We start with a nanobody that sits against a strand of its target and the helices beside it. The target is a ribosomal protein of the L7Ae/L30e/S12e/Gadd45 family, from Bacillota.

Here is the target: MTQKAYDMLGLAQRAGKLISGEAAVEANLHKGKGKLVILANDASARTKNKFIQLAGLTGVQHIIAGDKMRFGISLGKSPRSVLCITDEGFARRIKELFSSNL

And here is the starting nanobody: EVQLVESGGGLVQPGGSLRLSCAASGFTFSEYQMGWFRQAPGQEREFVALILWNGKRTDYSDSAKGRFTISRDNAKNTVYLQMNSLKPEDTGVYFCAADLSVTPEREPRFWVYWGQGTQVTVSS

Computed backbone of the complex, before any changes:
């Protein structure tokens, strides 16, 4: 995951368009507000499987990328295993960063 | 109701070509990664090829590289697999699948929608 991608997460957080943490993201997805779920590579297998499944059941795309520590730094918070983007514009920009040829 | 309907399978001689198609309905096709998997008798379903929702990245199994080409037409809600230089070991049932991952996903158990499959047989 590039520094540009981490910077985009920080921008989304400051704009109020990013939810972080397992409980908050789960509640947000149940309300149908999520546009993109992001899971840290070093999140537990249980956490990854739970949120991949929940994202799928609610029709939300997902990414597995980055790490918990770097997510925390980018957001100005403690380490985070799962994030959710709630804005379509930010979600589109973040997806474009990962969909290009390497 | 989600449907993935494969077509284009059949019997072909070694060295031949086939073009598989998969018509999708019941979901927003342009948001899904599309893929092809295959299963030979007595074996587990294995990854063949995938293409991301926006068509900008593709990925292939080692056995498919250089012989198979995946493509998509979002206007027709259809994904294709062009298979060239076919070998007897390519024989199996080929499944179209759809998934919501934004990055390549090779593991069958994470794919959410599946077609019924089309038989490909490569034999003299």
């Amino acid at each position: 995951m590039t520094q540009k991608a981490y910077d985009m997460l920080g921008l989304a957080q400051r704009a109020g368009k990013l939810i972080s943490g397992e409980a908050a993201v789960e509640a947000n997805l149940h309300k149908g507000k999520g546009k993109l779920v992001i899971l840290a590579n070093d999140a537990s297998a249980r956490t990854k499987n739970k949120f991949i499944q929940l994202a799928g059941l609610t029709g939300v795309q997902h990414i597995i990328a980055g790490d918990k520590m770097r997510f925390g730094i980018s957001l100005g918070k403690s380490p985070r295993s799962v994030l959710c983007i709630t804005d379509e514009g930010f979600a589109r920009r973040i997806k474009e960063l990962f969909s290009s040829n390497l | 109701e989600v449907q993935l309907v494969e077509s284009g399978g059949g019997l072909v001689q070694p060295g031949g070509s086939l073009r598989l198609s998969c018509a999708a309905s019941g979901f927003t096709f342009s948001e899904y990664q599309m893929g092809w998997f295959r299963q030979a008798p007595g074996q587990e379903r294995e990854f063949v090829a995938l293409i991301l929702w926006n068509g900008k990245r593709t990925d292939y199994s080692d056995s498919a590289k250089g012989r198979f080409t995946i493509s998509r037409d979002n206007a027709k809600n259809t994904v294709y697999l062009q298979m060239n230089s076919l070998k007897p070991e390519d024989t199996g049932v080929y499944f179209c699948a759809a998934d919501l991952s934004v990055t390549p996903e090779r593991e069958p158990r994470f794919w959410v929608y599946w077609g019924q499959g089309t038989q490909v047989t490569v034999s003299s």

Numbering runs sequentially along each chain, without an antibody scheme. In the binder's CDR3, L100 and V102 form backbone hydrogen bonds with the target's strand residue H62, while T103 rests against the target's F98. CDR2 lies along the target's C-terminal end, and CDR1 reaches its Q61. All structures and effects on binding here are computed, not measured. Each step is compared with the baseline, the best design so far.

We begin in CDR3 with L100W, which is predicted to destabilize the complex. The leucine lies against the target's loop of G59, V60 and Q61, with its backbone bonded to H62. With tryptophan, the nanobody has no reliable placement. The large ring may be hard to fit while keeping that backbone pairing.

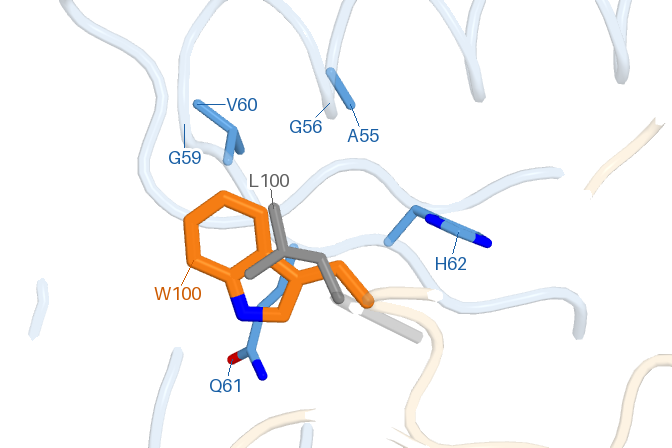
L100W beside target residues G59 to H62, with the old side chain in gray, the new one in orange and the target's residues in blue. Throughout, dashed lines are the polar contacts of just the one model drawn; only those that persist from model to model count as bonds in the text.

Next door, S101L gives a poorer predicted binder. The serine touches the target's H62 and lies between the residues that pair with that backbone. The leucine variant cannot be positioned with confidence, so crowding is only a possible explanation.

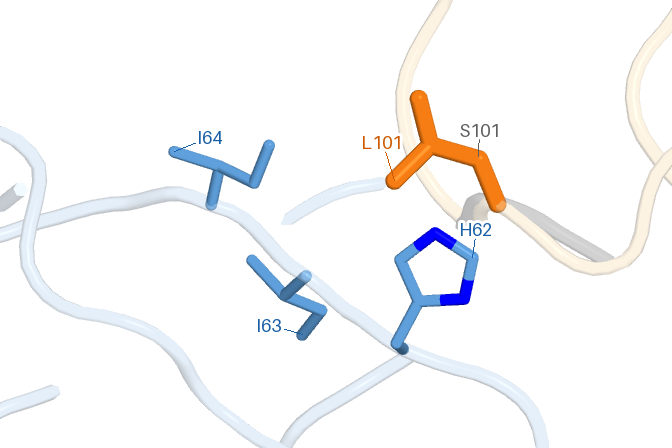
S101L with target residues H62, I63 and I64.

With V102I, predicted affinity decreases. The valine nestles among the target's Q61, H62, I63 and K95, where strand meets helix. Isoleucine adds just one carbon, yet the binding arrangement becomes uncertain, which suggests a closely fitted space.

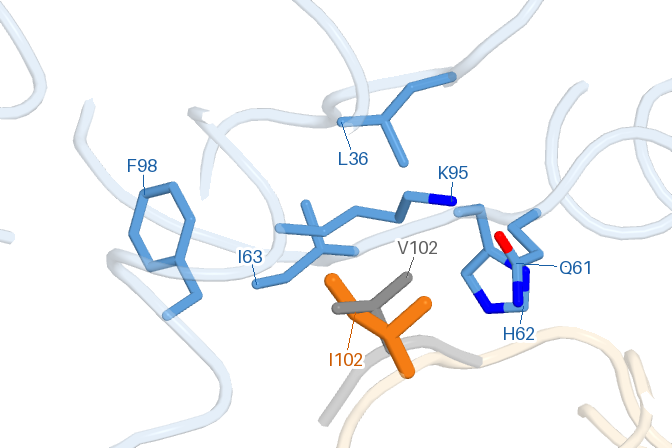
V102I among target residues L36, Q61, H62, I63, K95 and F98.

At the same position, V102Y is predicted to destabilize the complex greatly. No dependable arrangement replaces the valine's contacts. A bulky aromatic ring would plausibly push CDR3 away from the target's strand, and backbone hydrogen bonds tolerate little extra distance.

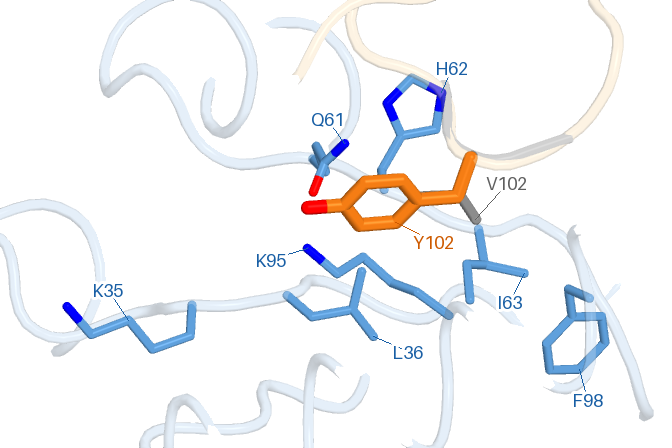
V102Y laid onto the earlier design's pose, near target residues K35, L36, I63, K95 and F98.

Farther along CDR3, V112L increases predicted affinity. The valine has no lasting contact with the target, whereas the longer leucine reaches G56 in a target helix. Glycine leaves the helix backbone exposed, and a nonpolar side chain probably gains by covering it. V112L joins the baseline.

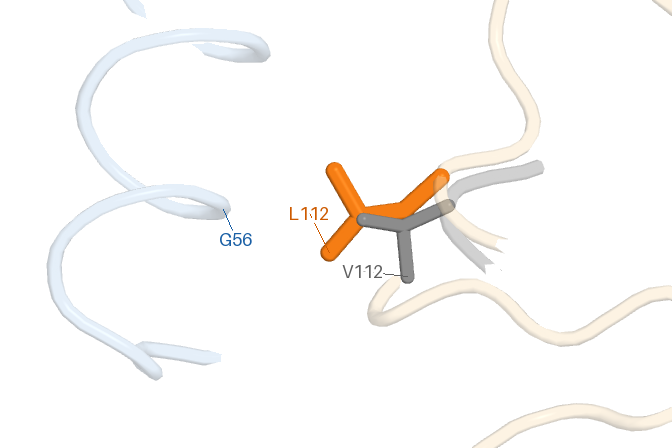
V112L with the target's G56.

V102G makes a far poorer predicted binder. Glycine removes the side chain that sat between the target's I63 and K95, and the nanobody's position is no longer well defined. Lost packing and a floppier loop could both contribute.

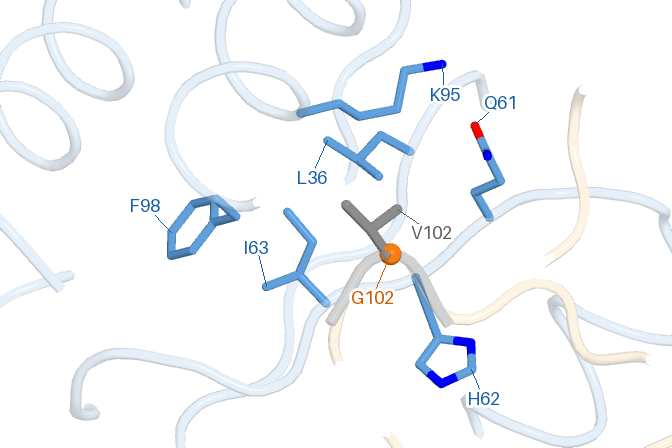
V102G laid onto the earlier design's pose, near target residues L36, H62, I63, K95 and F98.

Over in CDR1, E31K is predicted to stabilize the complex. The glutamate bonds to the target's Q61 through its own backbone. Lysine keeps that bond and adds a hydrogen bond to the backbone of the target's G59. Its amine can donate to a loop carbonyl, as a carboxylate cannot, which likely explains the gain. The baseline now carries E31K+V112L.

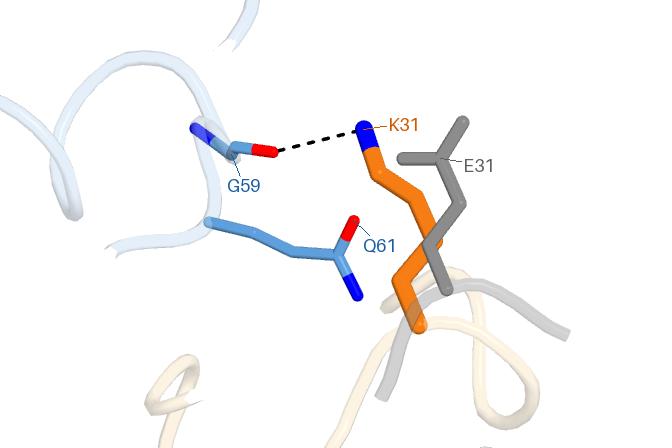
E31K with target residues G59 and Q61.

Back in CDR3, S101Y sharply decreases predicted affinity. The serine's contact with the target's H62 gives way to a complex too uncertain to interpret. Tyrosine retains a hydroxyl but puts it on a large ring, so size is the likelier trouble.

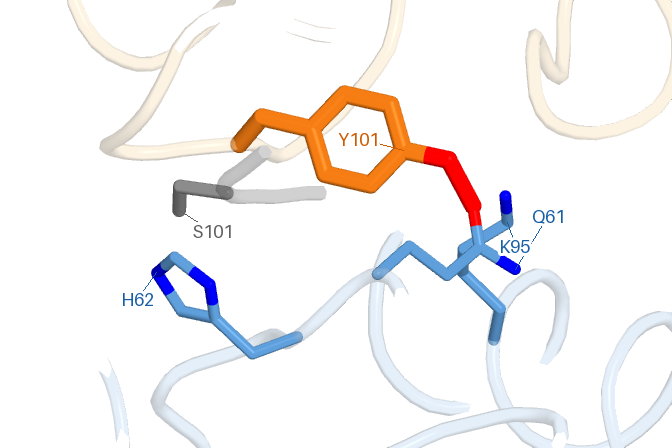
S101Y with target residues Q61, H62 and K95.

The CDR1 change Y32D yields a much poorer predicted binder. Neither residue keeps a steady hold on the target, so the contacts do not explain this. The tyrosine may support the binder's own loops, or a negative charge may be unwelcome here.

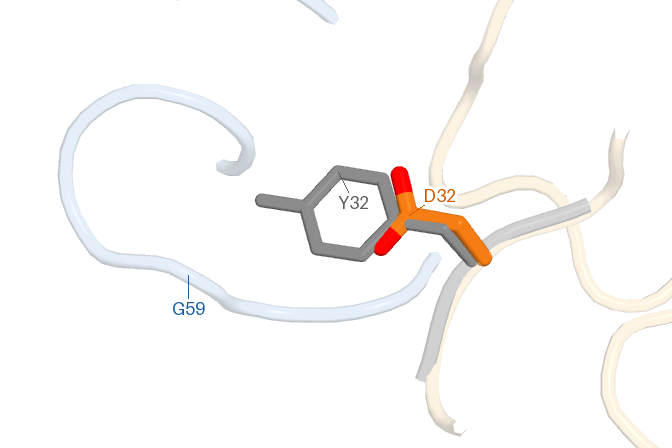
Y32D with the target's G59.

At the base of CDR3, D99E is predicted to destabilize the complex. Aspartate only grazes the target's I52 and H62, and glutamate grazes H62 alone. The binder's V102 also stops packing against that histidine. Perhaps the longer side chain carries its charge into an awkward spot, without a good partner.

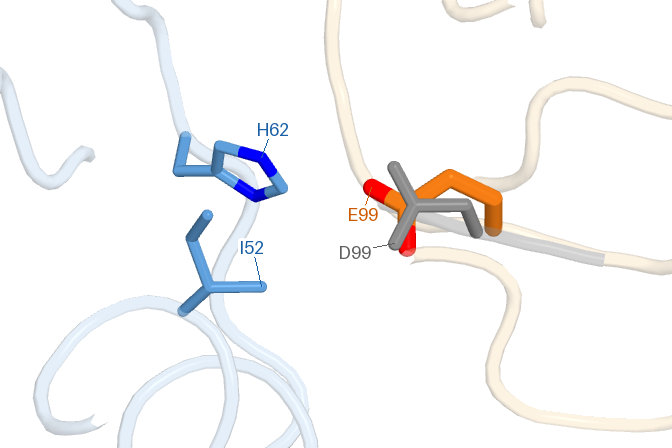
D99E with target residues I52 and H62.

S101L comes up again, now on the E31K+V112L baseline, and predicted affinity decreases steeply. As before, replacing the serine that touches the target's H62 leaves no trustworthy placement. The contacts added elsewhere apparently cannot compensate.

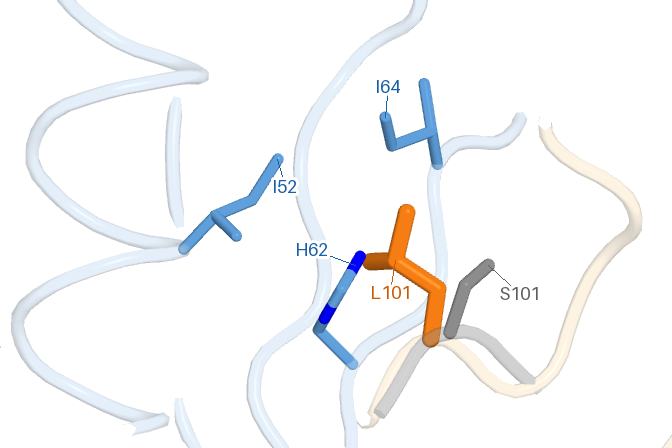
S101L laid onto the earlier design's pose, with target residues I52, H62 and I64.

Its isomer, in S101I, gives a poorer predicted binder than the baseline. Isoleucine keeps the contact with the target's H62 and adds I64, while the binder's L100 gains the target's G56. So more contact need not mean a better design. The contacts do not reveal the cost, though strain from a larger residue would fit leucine, tyrosine and isoleucine alike.

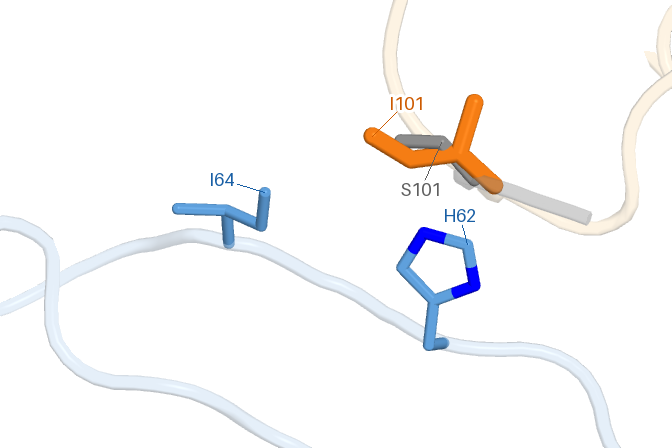
S101I with target residues H62 and I64.

V102Q is predicted to destabilize the complex severely. The valine's packing gives way to an unsettled arrangement. Glutamine is longer and polar, and tucking its amide against the target's I63 would probably cost hydrogen bonds to water without replacing them.

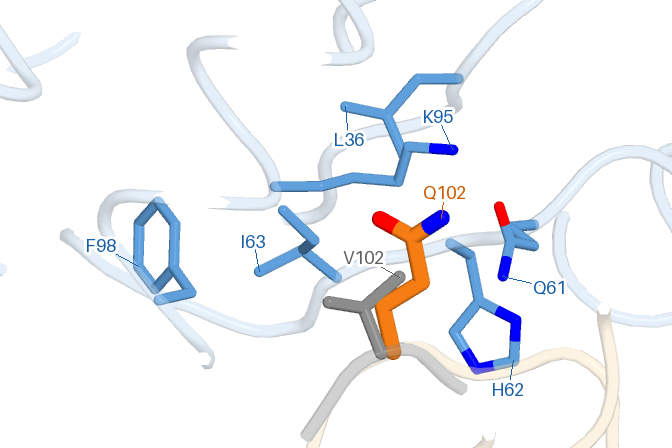
V102Q laid onto the earlier design's pose, near target residues L36, H62, I63, K95 and F98.

With D99T, predicted affinity increases greatly. Aspartate brushes the target's I52 and H62, and threonine merely brushes H62, so direct contacts do not account for it. Taken with D99E, this suggests that a negative charge is costly here, and that a compact neutral residue better supports the loop. We carry D99T into the baseline.

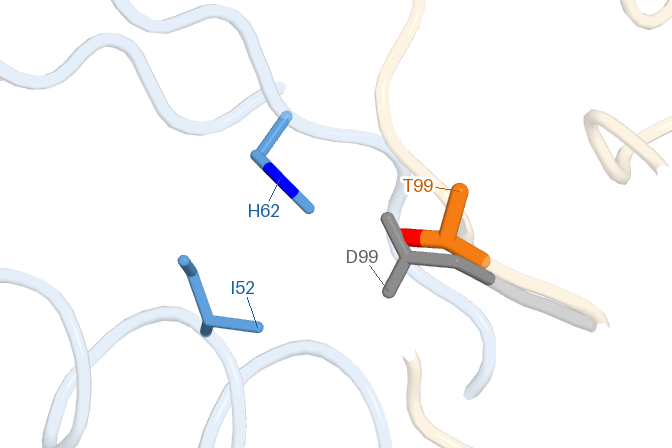
D99T with target residues I52 and H62.

V102A produces a far poorer predicted binder. In this baseline the valine lies against the target's Q61, I63 and K95, with its backbone still bonded to H62. The alanine variant finds no convincing position. Since smaller, larger and polar replacements all lose, the site seems to select for valine's size and shape.

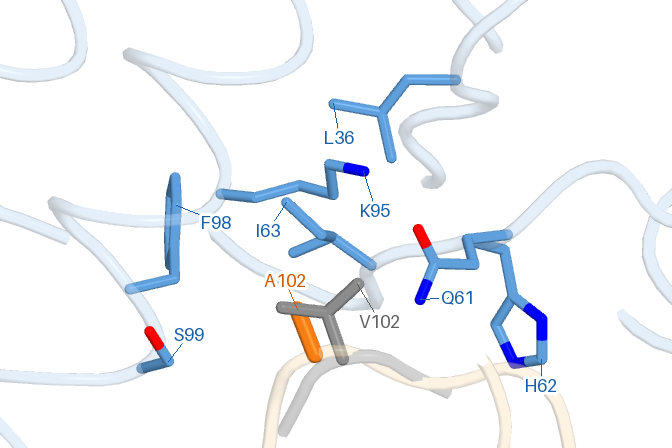
V102A laid onto the earlier design's pose, near target residues L36, H62, I63, K95 and F98.

In CDR2, L52T is predicted to stabilize the complex. Leucine leans on the target's S99, while threonine makes no persistent contact, so the contacts offer no reason for the gain. A smaller, more polar residue may let the neighboring loops settle more comfortably. L52T enters the baseline.

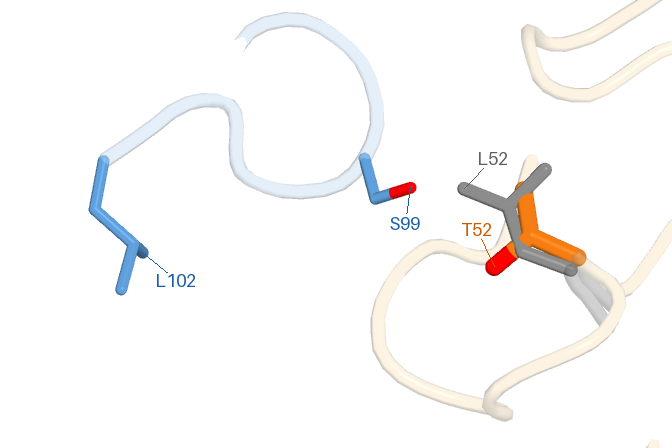
L52T with target residues S99 and L102.

K31E restores the starting residue, and predicted affinity decreases markedly. The backbone bond to the target's Q61 survives, but the bond to G59 goes, and the binder's F110 loses its contact with the target's I64. This supports the earlier reading of lysine's role and hints that it affects how the whole nanobody sits. We keep K31.

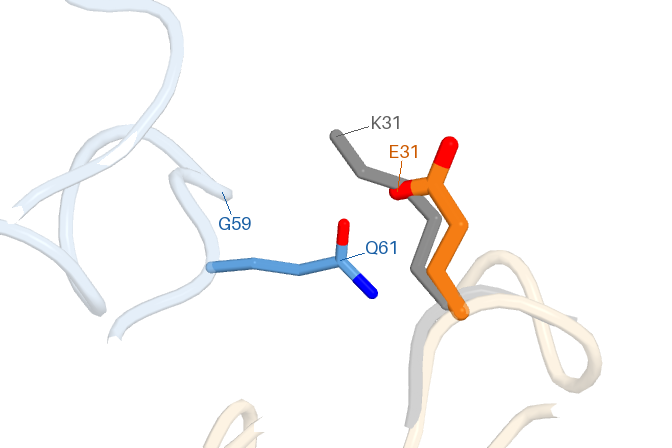
K31E with target residues G59 and Q61.

The best design of the series is therefore E31K+L52T+D99T+V112L, a far better predicted binder than the start, with a confidently modelled interface.

Its sequence is: EVQLVESGGGLVQPGGSLRLSCAASGFTFSKYQMGWFRQAPGQEREFVALITWNGKRTDYSDSAKGRFTISRDNAKNTVYLQMNSLKPEDTGVYFCAATLSVTPEREPRFWLYWGQGTQVTVSS

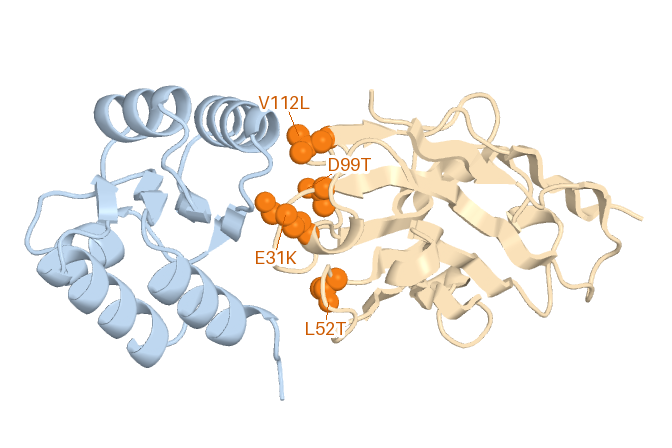
The whole final complex, with the target in pale blue, the binder in pale orange and the side chains that differ from the start as orange spheres.

So what does this target want? The predictions favor a CDR3 that pairs its backbone with the target's H62, using leucine at binder position 100, a small serine at 101 and valine at 102. Around that core, nonpolar side chains cover a target helix: in the final design, the binder's F110 meets K48, N49 and I52, along with the strand's I64, and its L112 now meets I52 and Q53. Toward the target's C-terminus, the binder's W53, R57 and T103 engage K95, F98 and N101, although no step tests them or F110.

The predictions also favor lysine at binder position 31 to reach the target's G59 backbone, tyrosine kept at 32, and compact, neutral threonines at 52 and 99. They disfavor acidic residues at 31, 32 and 99, extra bulk at 100 or 101, and every replacement tried for V102.